# Side-chain mutations in a minibinder against a Ner winged helix-turn-helix domain

Target, a Ner winged helix-turn-helix DNA-binding domain-containing protein from Deltaproteobacteria bacterium RIFOXYD12_FULL_56_24: MDNQKPPQKPAERRAWIKYRLELAGYNFAKLSREHGLYRTAAKIALDKPYPRMERAIAEKIGVPPEVIWPERYQPVKQNSKRRRHKQ

Starting binder, 91 residues: QLRIVLYLDENGNDDDDDDGELIEVSEDDVNGSSPELLRLVPKGTIVFFAAWDEKKPNEDPIGDKEYEIIVKEDPTLKEVVKKILKILLSQ

The two are predicted to dock like this:
């Protein structure tokens, strides 16, 4: 898997993020607790825009958050469409 | 309106590999007849939630933190969400 280019399909991106965090010695629960939040906070960022946790994840991975989630950092294009997978 | 994400933790474990269920509901779902909201939430379940203002979907959730509640009876998921809404609106 290309470590510098995050996949953009939701399931593939989720797996890539998890993999990159593990390489840095983190999982979602540990990252969340480091920020004083309950263990699910970082995991929620995978499904919903959550800029605070997006920055936290990006810092550990070493990739800017706008590169990981370009759709969340664009001013007007497709932000209003509901195309994310939901559970 | 609010959009709420819930995480149901029936085990109460604080391990890295949790198996809790992530559920997303809106205020409109509470007023409707969604069959998913009729399911029972077992007594002792820890429910974690975060909510977004639907007018600000790209900002951090309200309060910039999850909230934790503990269910003491076997309520429906609808009753749990209504309680969460009361908590959020009282802030």
């Amino acid at each position: 898997m290309d470590n510098q280019k995050p996949p953009q399909k939701p399931a593939e991106r989720r797996a890539w993020i998890k993999y990159r965090l593990e390489l840095a010695g983190y999982n979602f629960a540990k990252l969340s607790r480091e920020h004083g939040l309950y263990r699910t906070a970082a995991k929620i960022a995978l499904d919903k825009p959550y800029p605070r946790m997006e920055r936290a994840i990006a810092e550990k991975i070493g990739v800017p958050p706008e590169v990981i989630w370009p759709e969340r950092y664009q001013p007007v294009k497709q932000n209003s469409k509901r195309r994310r997978h939901k559970q | 309106q609010l959009r709420i994400v819930l995480y149901l933790d029936e085990n109460g474990n604080d391990d890295d590999d949790d198996d809790g269920e992530l559920i997303e509901v809106s205020e409109d779902d509470v007023n409707g007849s969604s069959p998913e909201l009729l399911r029972l939430v077992p007594k002792g379940t820890i429910v974690f939630f975060a909510a977004w203002d639907e007018k600000k979907p790209n900002e951090d959730p309200i309060g910039d933190k999850e909230y934790e509640i503990i269910v003491k009876e076997d309520p429906t998921l609808k009753e749990v969400v209504k309680k969460i809404l009361k908590i959020l609106l009282s802030q």

The site on the target combined basic residues (Arg33, Arg39, Lys43, Lys48, Arg52) with aromatic and small or nonpolar ones (Tyr38, Thr40, Ala41, Ile44, Tyr50). The binder met it with three strands and their neighbouring loops, several of them acidic. All structures and outcomes below were computed, and remain plausible predictions untested by experiment. Each trial was made on, and compared with, the best design up to that point, called the working design.

## Trial 1: Glu68 to Arg

Binder Glu68, on the fourth strand, had no steady contact with the target. Its mutation to Arg left the prediction about level. Arg68 made no steady contact either, which probably explains why reversing the charge mattered so little. It was not kept.

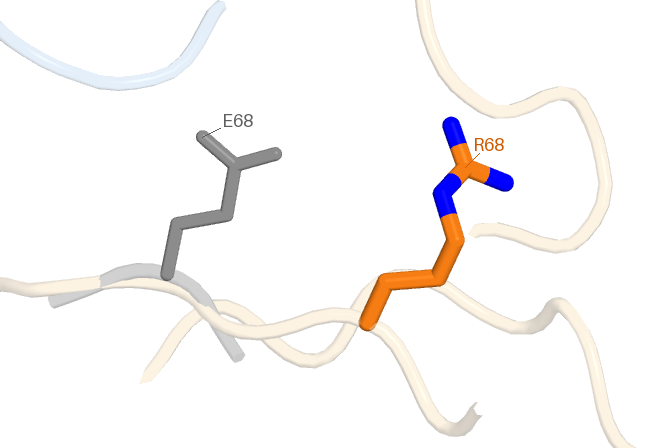
Glu68 to Arg, with the old binder laid onto the new pose, the old side chain gray and the new orange; target residues, blue in close-ups, are too distant to be drawn. Each close-up shows one of several predicted models, with close polar atoms joined by dashes; the discussion ignores those that don't recur across predictions.

## Trial 2: Asp9 to Gly

On the binder's first strand, Asp9 hydrogen-bonded to target Tyr38 and formed a salt bridge with Arg39. The Gly variant came out roughly even and was set aside. Gly9 lost these contacts, the pose shifted, and the following loop let go of target Asn27, Arg33 and Arg39. The contacts do not explain why this cost so little.

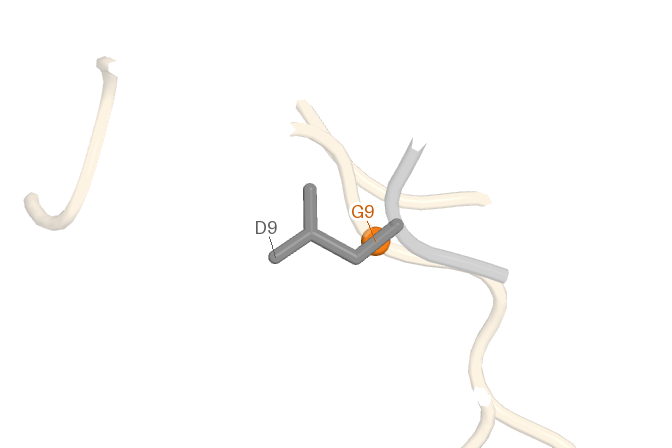
Asp9 to Gly, with the old binder laid onto the new pose and no target residue near enough to draw.

## Trial 3: Leu22 to Ile and Trp52 to Phe

Binder Leu22, in a loop, grazed target Ile44 and Asp47. Trp52, on the third strand, lay against target Ile44 and Lys48 and hydrogen-bonded to the Pro49 backbone. The pair made no appreciable difference to the prediction and was dropped. Ile22 only brushed Asp47. Phe52, lacking a donor, lost the hydrogen bond but kept the packing, which may have sufficed.

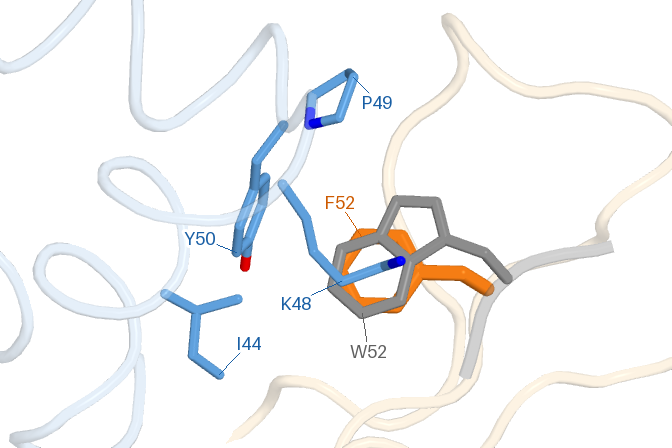
Trp52 to Phe, with target Ile44, Lys48, Pro49 and Tyr50.

## Trial 4: Asp17 to Glu and Asp64 to Gly

Both positions lay in binder loops. Asp17 had no steady contact, whereas Asp64 met target Arg52 through packing, a salt bridge and a backbone hydrogen bond. This variant came out ahead in the prediction and became the working design. Glu17 reached a salt bridge with target Lys18, though close to the like-charged target Glu22. Gly64 kept only the backbone bond, and binder Glu66 gained packing and a hydrogen bond with target Tyr50. Longer reach at 17 or a more pliable loop at 64 could have been responsible.

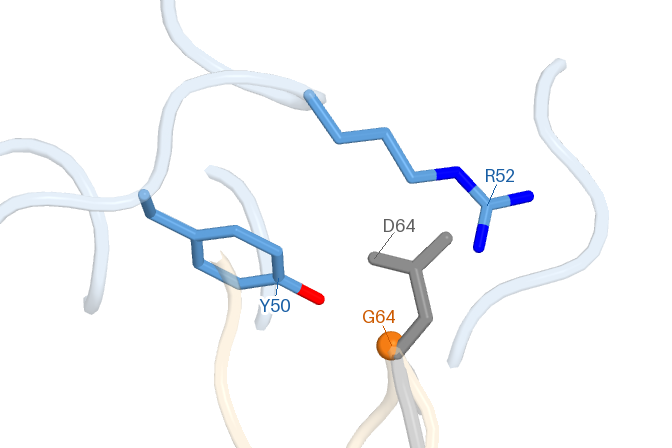
Asp64 to Gly, with target Tyr50 and Arg52.

## Trial 5: Val5 to Leu and Lys65 to Val

Binder Val5, on the first strand, rested on target Lys48, and loop residue Lys65 skimmed target Leu37 and Tyr50. The variant fell far behind in the prediction and was discarded. Leu5 packed on Ile44 instead, and Val65 had no steady contact. Its neighbours Gly64 and Glu66 lost hydrogen bonds to target Arg52 and Tyr50, suggesting that one or both mutations had unsettled this loop.

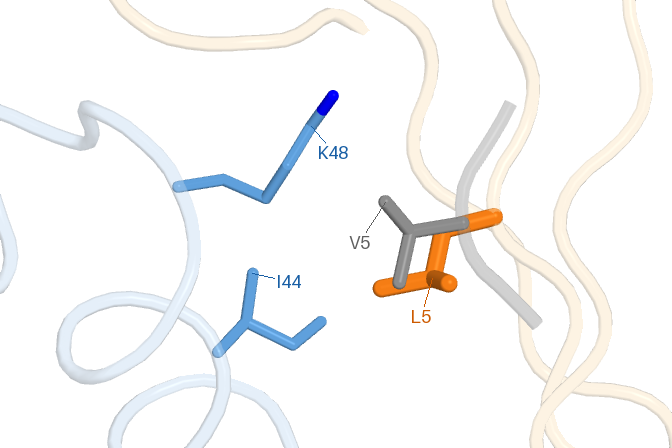
Val5 to Leu, with target Ile44 and Lys48.

## Trial 6: Glu17 to Arg and Glu66 to Tyr

Binder Glu17 paired with target Lys18. Glu66, in a loop, packed against target Ala41, Ile44 and Tyr50 and hydrogen-bonded to Tyr50 and the Tyr38 backbone. The prediction put this variant far behind, and it was not kept. No reliable pose emerged. Arg17 might have been repelled by Lys18, or Tyr66 might have been too bulky.

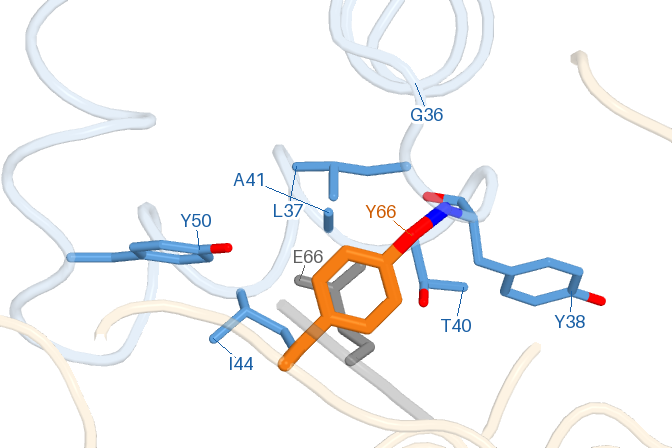
Glu66 to Tyr, with target residues including Tyr38, Ala41, Ile44 and Tyr50.

## Trial 7: Asp16 to Ser, Leu37 to Tyr and Phe48 to Tyr

Binder Asp16, in the acidic loop, lay against target Asn27 and Phe28 and hydrogen-bonded to Lys43 and the Phe28 backbone. Binder Leu37 had no steady contact, and Phe48, on the third strand, covered target Tyr38 and Thr40. Together the mutations came out behind and were dropped. Tyr48 preserved the packing and Tyr37 stayed clear of the target, but Ser16 lost its hold, making it the likeliest cause.

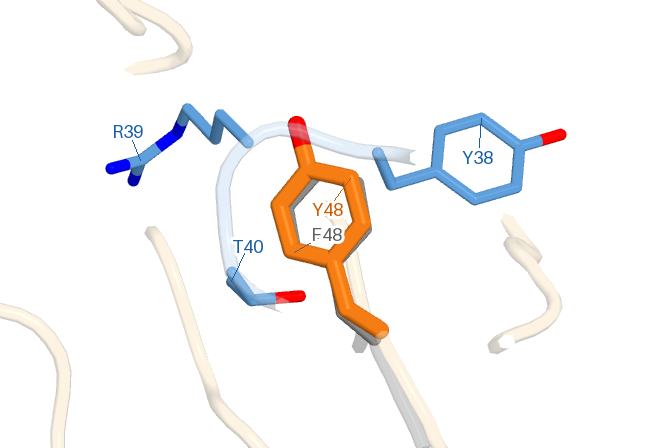
Phe48 to Tyr, with target Tyr38, Arg39 and Thr40.

## Trial 8: Glu66 to Thr

Binder Glu66 hydrogen-bonded to target Tyr38 and Tyr50 while lying across Ala41 and Ile44. With Thr there, the design came out behind in the prediction, so Glu stayed. Thr66 touched only Ala41, apparently too short to reach the hydrogen-bond partners. A new backbone bond from binder Gly64 to Tyr50 did not compensate.

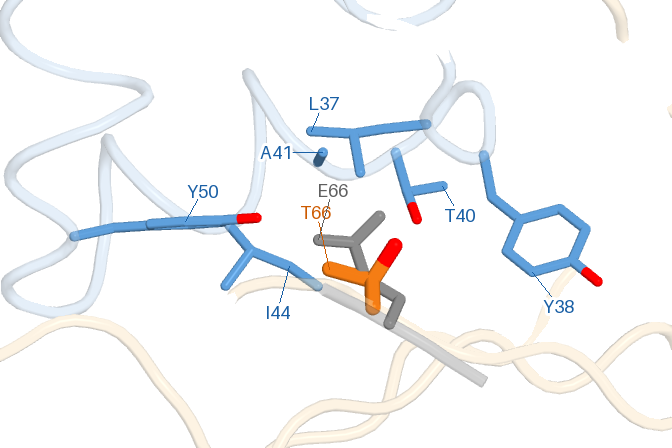
Glu66 to Thr, with target residues including Tyr38, Ala41, Ile44 and Tyr50.

## Trial 9: Phe48 to Arg, Trp52 to Leu and Lys65 to Leu

Binder Phe48 packed on target Tyr38 and Thr40, Trp52 engaged Ile44, Lys48 and Pro49, and Lys65 made only glancing contact. The combination finished far behind and was discarded. Arg48 still packed but brought a positive charge beside target Arg39, which lost its bonds to binder Asp9 and Asn13. Leu52 retained only Lys48. Repulsion and the lost aromatic rings probably outweighed the new contacts of Leu65 with target Tyr38 and Tyr50.

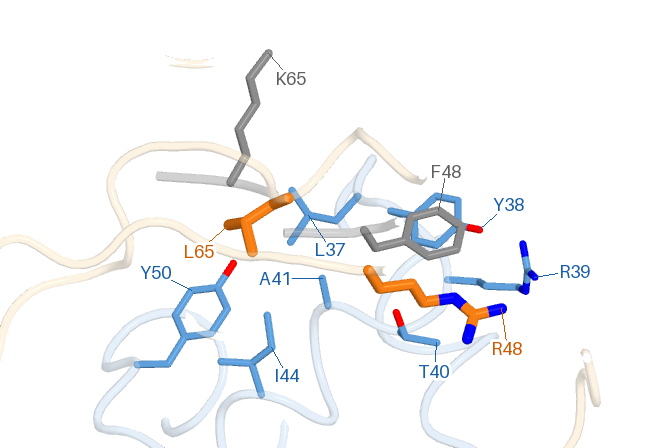
Phe48 to Arg and Lys65 to Leu, with target residues including Tyr38, Arg39, Thr40 and Tyr50.

## Trial 10: Asp9 to Asn and Asp16 to Ser

Binder Asp9 formed a salt bridge with target Arg39, and Asp16 contacted Asn27, Phe28 and Lys43. This pair came out behind in the prediction and was not adopted. Asn9 only grazed Arg39, and Ser16 again had no steady contact. Since Gly had been tolerated at position 9 in the starting design, suspicion fell more on Ser16, although it was never tested alone.

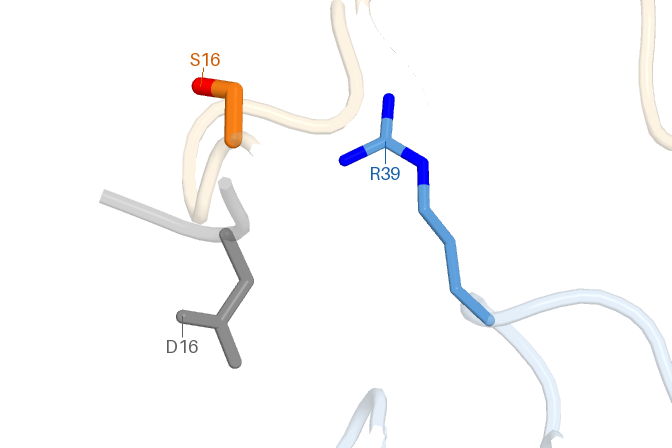
Asp16 to Ser, with the old binder laid onto the new pose and target Arg39 drawn.

## Trial 11: Glu66 to Met

Binder Glu66 combined packing with hydrogen bonds to target Tyr38 and Tyr50. Met put the design far behind, and Glu was retained. Met66 packed on target Tyr38, Thr40, Ala41 and Ile44 but made no hydrogen bond, and binder Phe48 lost Thr40. A long nonpolar chain may have crowded its neighbours as well as giving up the polar contacts.

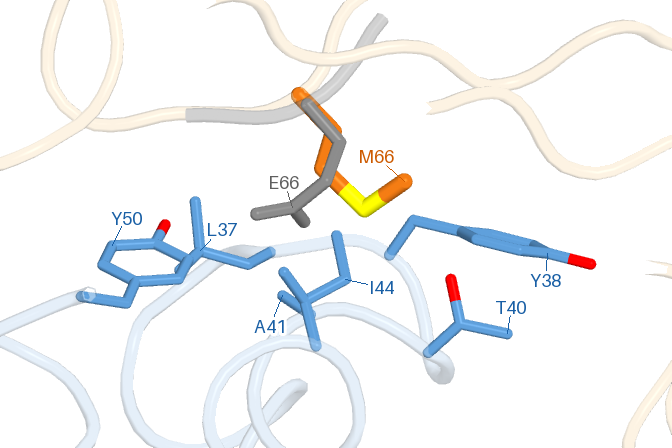
Glu66 to Met, with target residues including Tyr38, Thr40, Ala41 and Ile44.

## Trial 12: Phe48 to Leu and Glu66 to Phe

Binder Phe48 and Glu66 both contacted target Tyr38, with Phe48 also on Thr40 and Glu66 extending to Ala41, Ile44 and Tyr50. The variant came out far behind and was dropped. It could not be placed on the target with confidence, echoing the earlier variant with a ring at 66, though losing the ring at 48 may have contributed.

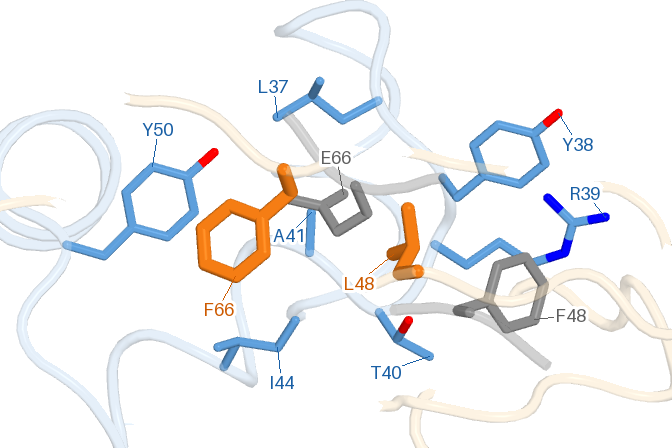
Glu66 to Phe and Phe48 to Leu, with target residues including Tyr38, Thr40, Ala41 and Tyr50.

## Trial 13: Asp14 to Gln, Glu17 to Tyr and Lys65 to Tyr

Binder loop residues Asp14 and Glu17 formed salt bridges with target Arg33 and Lys18, respectively, while Lys65 brushed Leu37 and Tyr50. The prediction placed the variant behind, and it was not kept. Gln14 had no steady contact, and Tyr17 and Tyr65 merely grazed target Lys43 and Tyr38. Removing acids from a loop facing basic residues was a plausible cause.

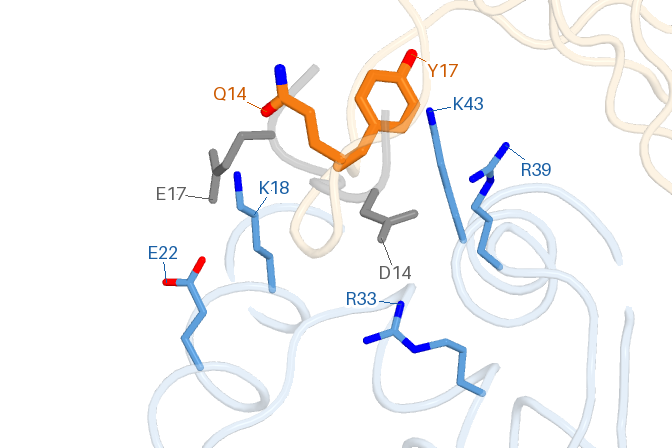
Glu17 to Tyr and Asp14 to Gln, with target Lys18, Glu22, Arg33, Arg39 and Lys43.

## Trial 14: Asp14 to Glu, Glu66 to Thr and Glu68 to Arg

Binder Asp14 paired with target Arg33, Glu66 bridged Tyr38 and Tyr50, and Glu68 now rested on Tyr38. This combination came out ahead in the prediction and became the working design. Glu14 traded the salt bridge for a backbone hydrogen bond to Arg33, Thr66 touched only Ala41, and Arg68 stayed on Tyr38. Binder Val5 gained target Ile44, Glu24 packed on Lys48, and Gly64 bonded to Tyr50. Thr66 alone had come out behind, and Arg68 alone had been neutral in the starting design, so the gain seemed to depend on Glu14 or on the combination. The contacts did not settle which.

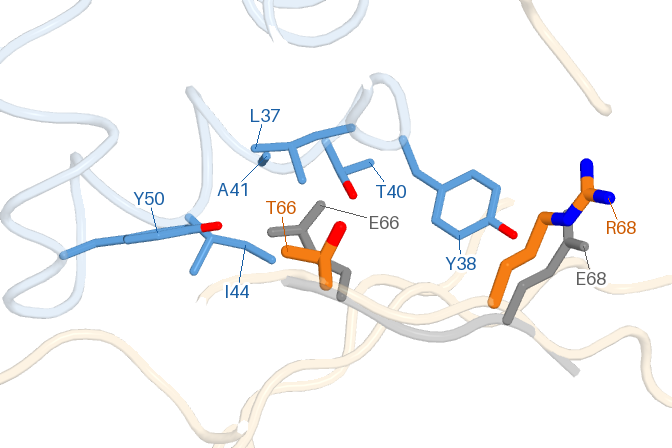
Glu66 to Thr and Glu68 to Arg, with target residues including Tyr38, Ala41, Ile44 and Tyr50.

## Trial 15: Glu24 to Arg and Tyr67 to Val

Binder Glu24, on the second strand, packed against target Lys48 and formed a salt bridge with it. Tyr67, on the fourth strand, grazed target Tyr38. The pair landed far behind and was discarded. Arg24 only brushed target Asp47, and Val67 had no steady contact. Reversing the charge opposite Lys48 was the likelier cause, though Tyr67 may also have supported the binder's fold.

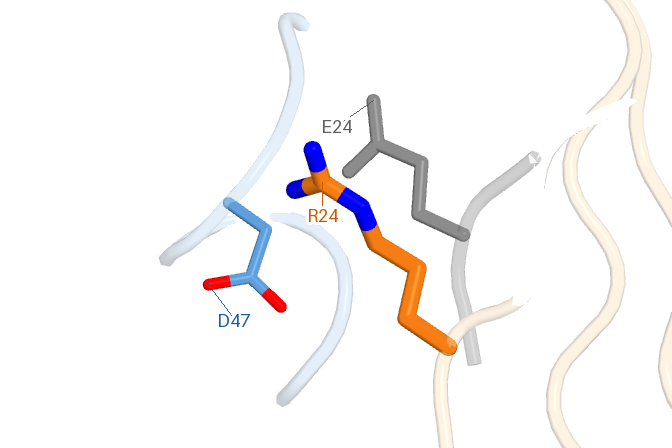
Glu24 to Arg, with the old binder laid onto the new pose and target Asp47 drawn.

## Trial 16: Trp52 to Tyr

Binder Trp52 lay against target Ile44 and Lys48 and hydrogen-bonded to the Pro49 backbone. Tyr came out ahead in the prediction and was carried forward. It kept Lys48 and the hydrogen bond, and packed on Pro49 in place of Ile44. Elsewhere, binder Asp15 gained hydrogen bonds to target Asn27 and Arg39, while Tyr7 lost one to Lys43. A smaller ring that still carried a donor, unlike Phe, probably suited this spot.

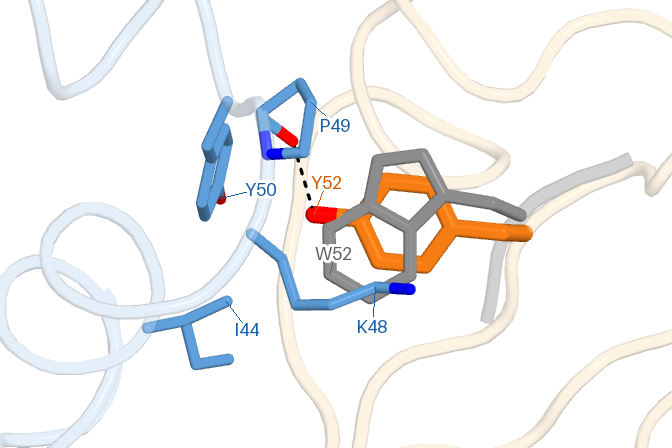
Trp52 to Tyr, with target Ile44, Lys48, Pro49 and Tyr50.

## Trial 17: Leu22 to Asn, Asp60 to Gln and Arg68 to Leu

Binder Leu22 rested on target Asp47 and Arg68 on Tyr38. Asp60, in a loop, lay along target Tyr50, Pro51 and Arg52 and hydrogen-bonded to the Arg52 backbone. The variant came out far behind and was not kept. The pose shifted, Asn22 hydrogen-bonded to target Lys43 and Asp47, and Leu68 remained on Tyr38. Gln60 kept only Pro51, so the loss of the short acid was a likely, though not isolated, cause.

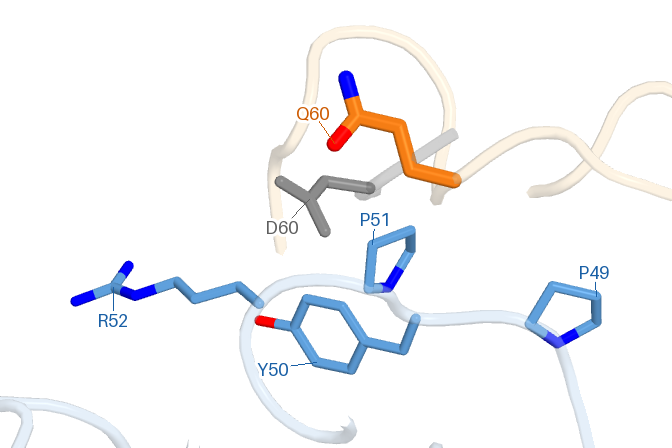
Asp60 to Gln, with target Pro49, Tyr50, Pro51 and Arg52.

## The final design

The best design overall was that of trial 16: QLRIVLYLDENGNEDDEDDGELIEVSEDDVNGSSPELLRLVPKGTIVFFAAYDEKKPNEDPIGGKTYRIIVKEDPTLKEVVKKILKILLSQ

It carried Asp14 to Glu, Asp17 to Glu, Trp52 to Tyr, Asp64 to Gly, Glu66 to Thr and Glu68 to Arg. It came out far ahead of the start in the prediction, with a confidently modelled interface, although Glu17 no longer made steady contact.

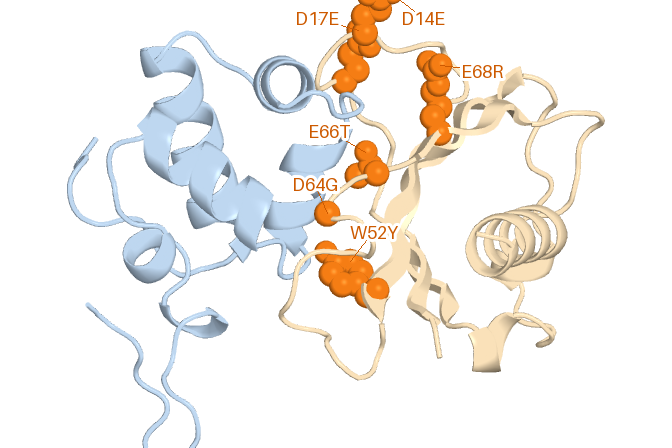
The final complex, with the target pale blue, the binder pale orange and side chains that differ from the start as orange spheres.

## What the predictions favored

The predictions favored acids facing the target's basic residues: binder Glu24 at Lys48, Asp60 beside Arg52, and an acidic loop along Arg33, Arg39 and Lys43, with Asp16 against Asn27 and Phe28. Not every salt bridge was needed, as Gly9 and Gly64 showed. Aromatic rings carried much of the packing, with binder Phe48 over target Tyr38 and Thr40, and Tyr52 against target Lys48 and Pro49, where a hydrogen-bond donor appeared useful. Binder position 66 preferred a polar side chain, either Glu or, alongside Glu14 and Arg68, Thr.

The predictions argued against Met or a ring at binder position 66, Arg at 17, 24 or 48, and stripping acids from the loops. Apart from Met66, these warnings came from combined mutations and are less certain.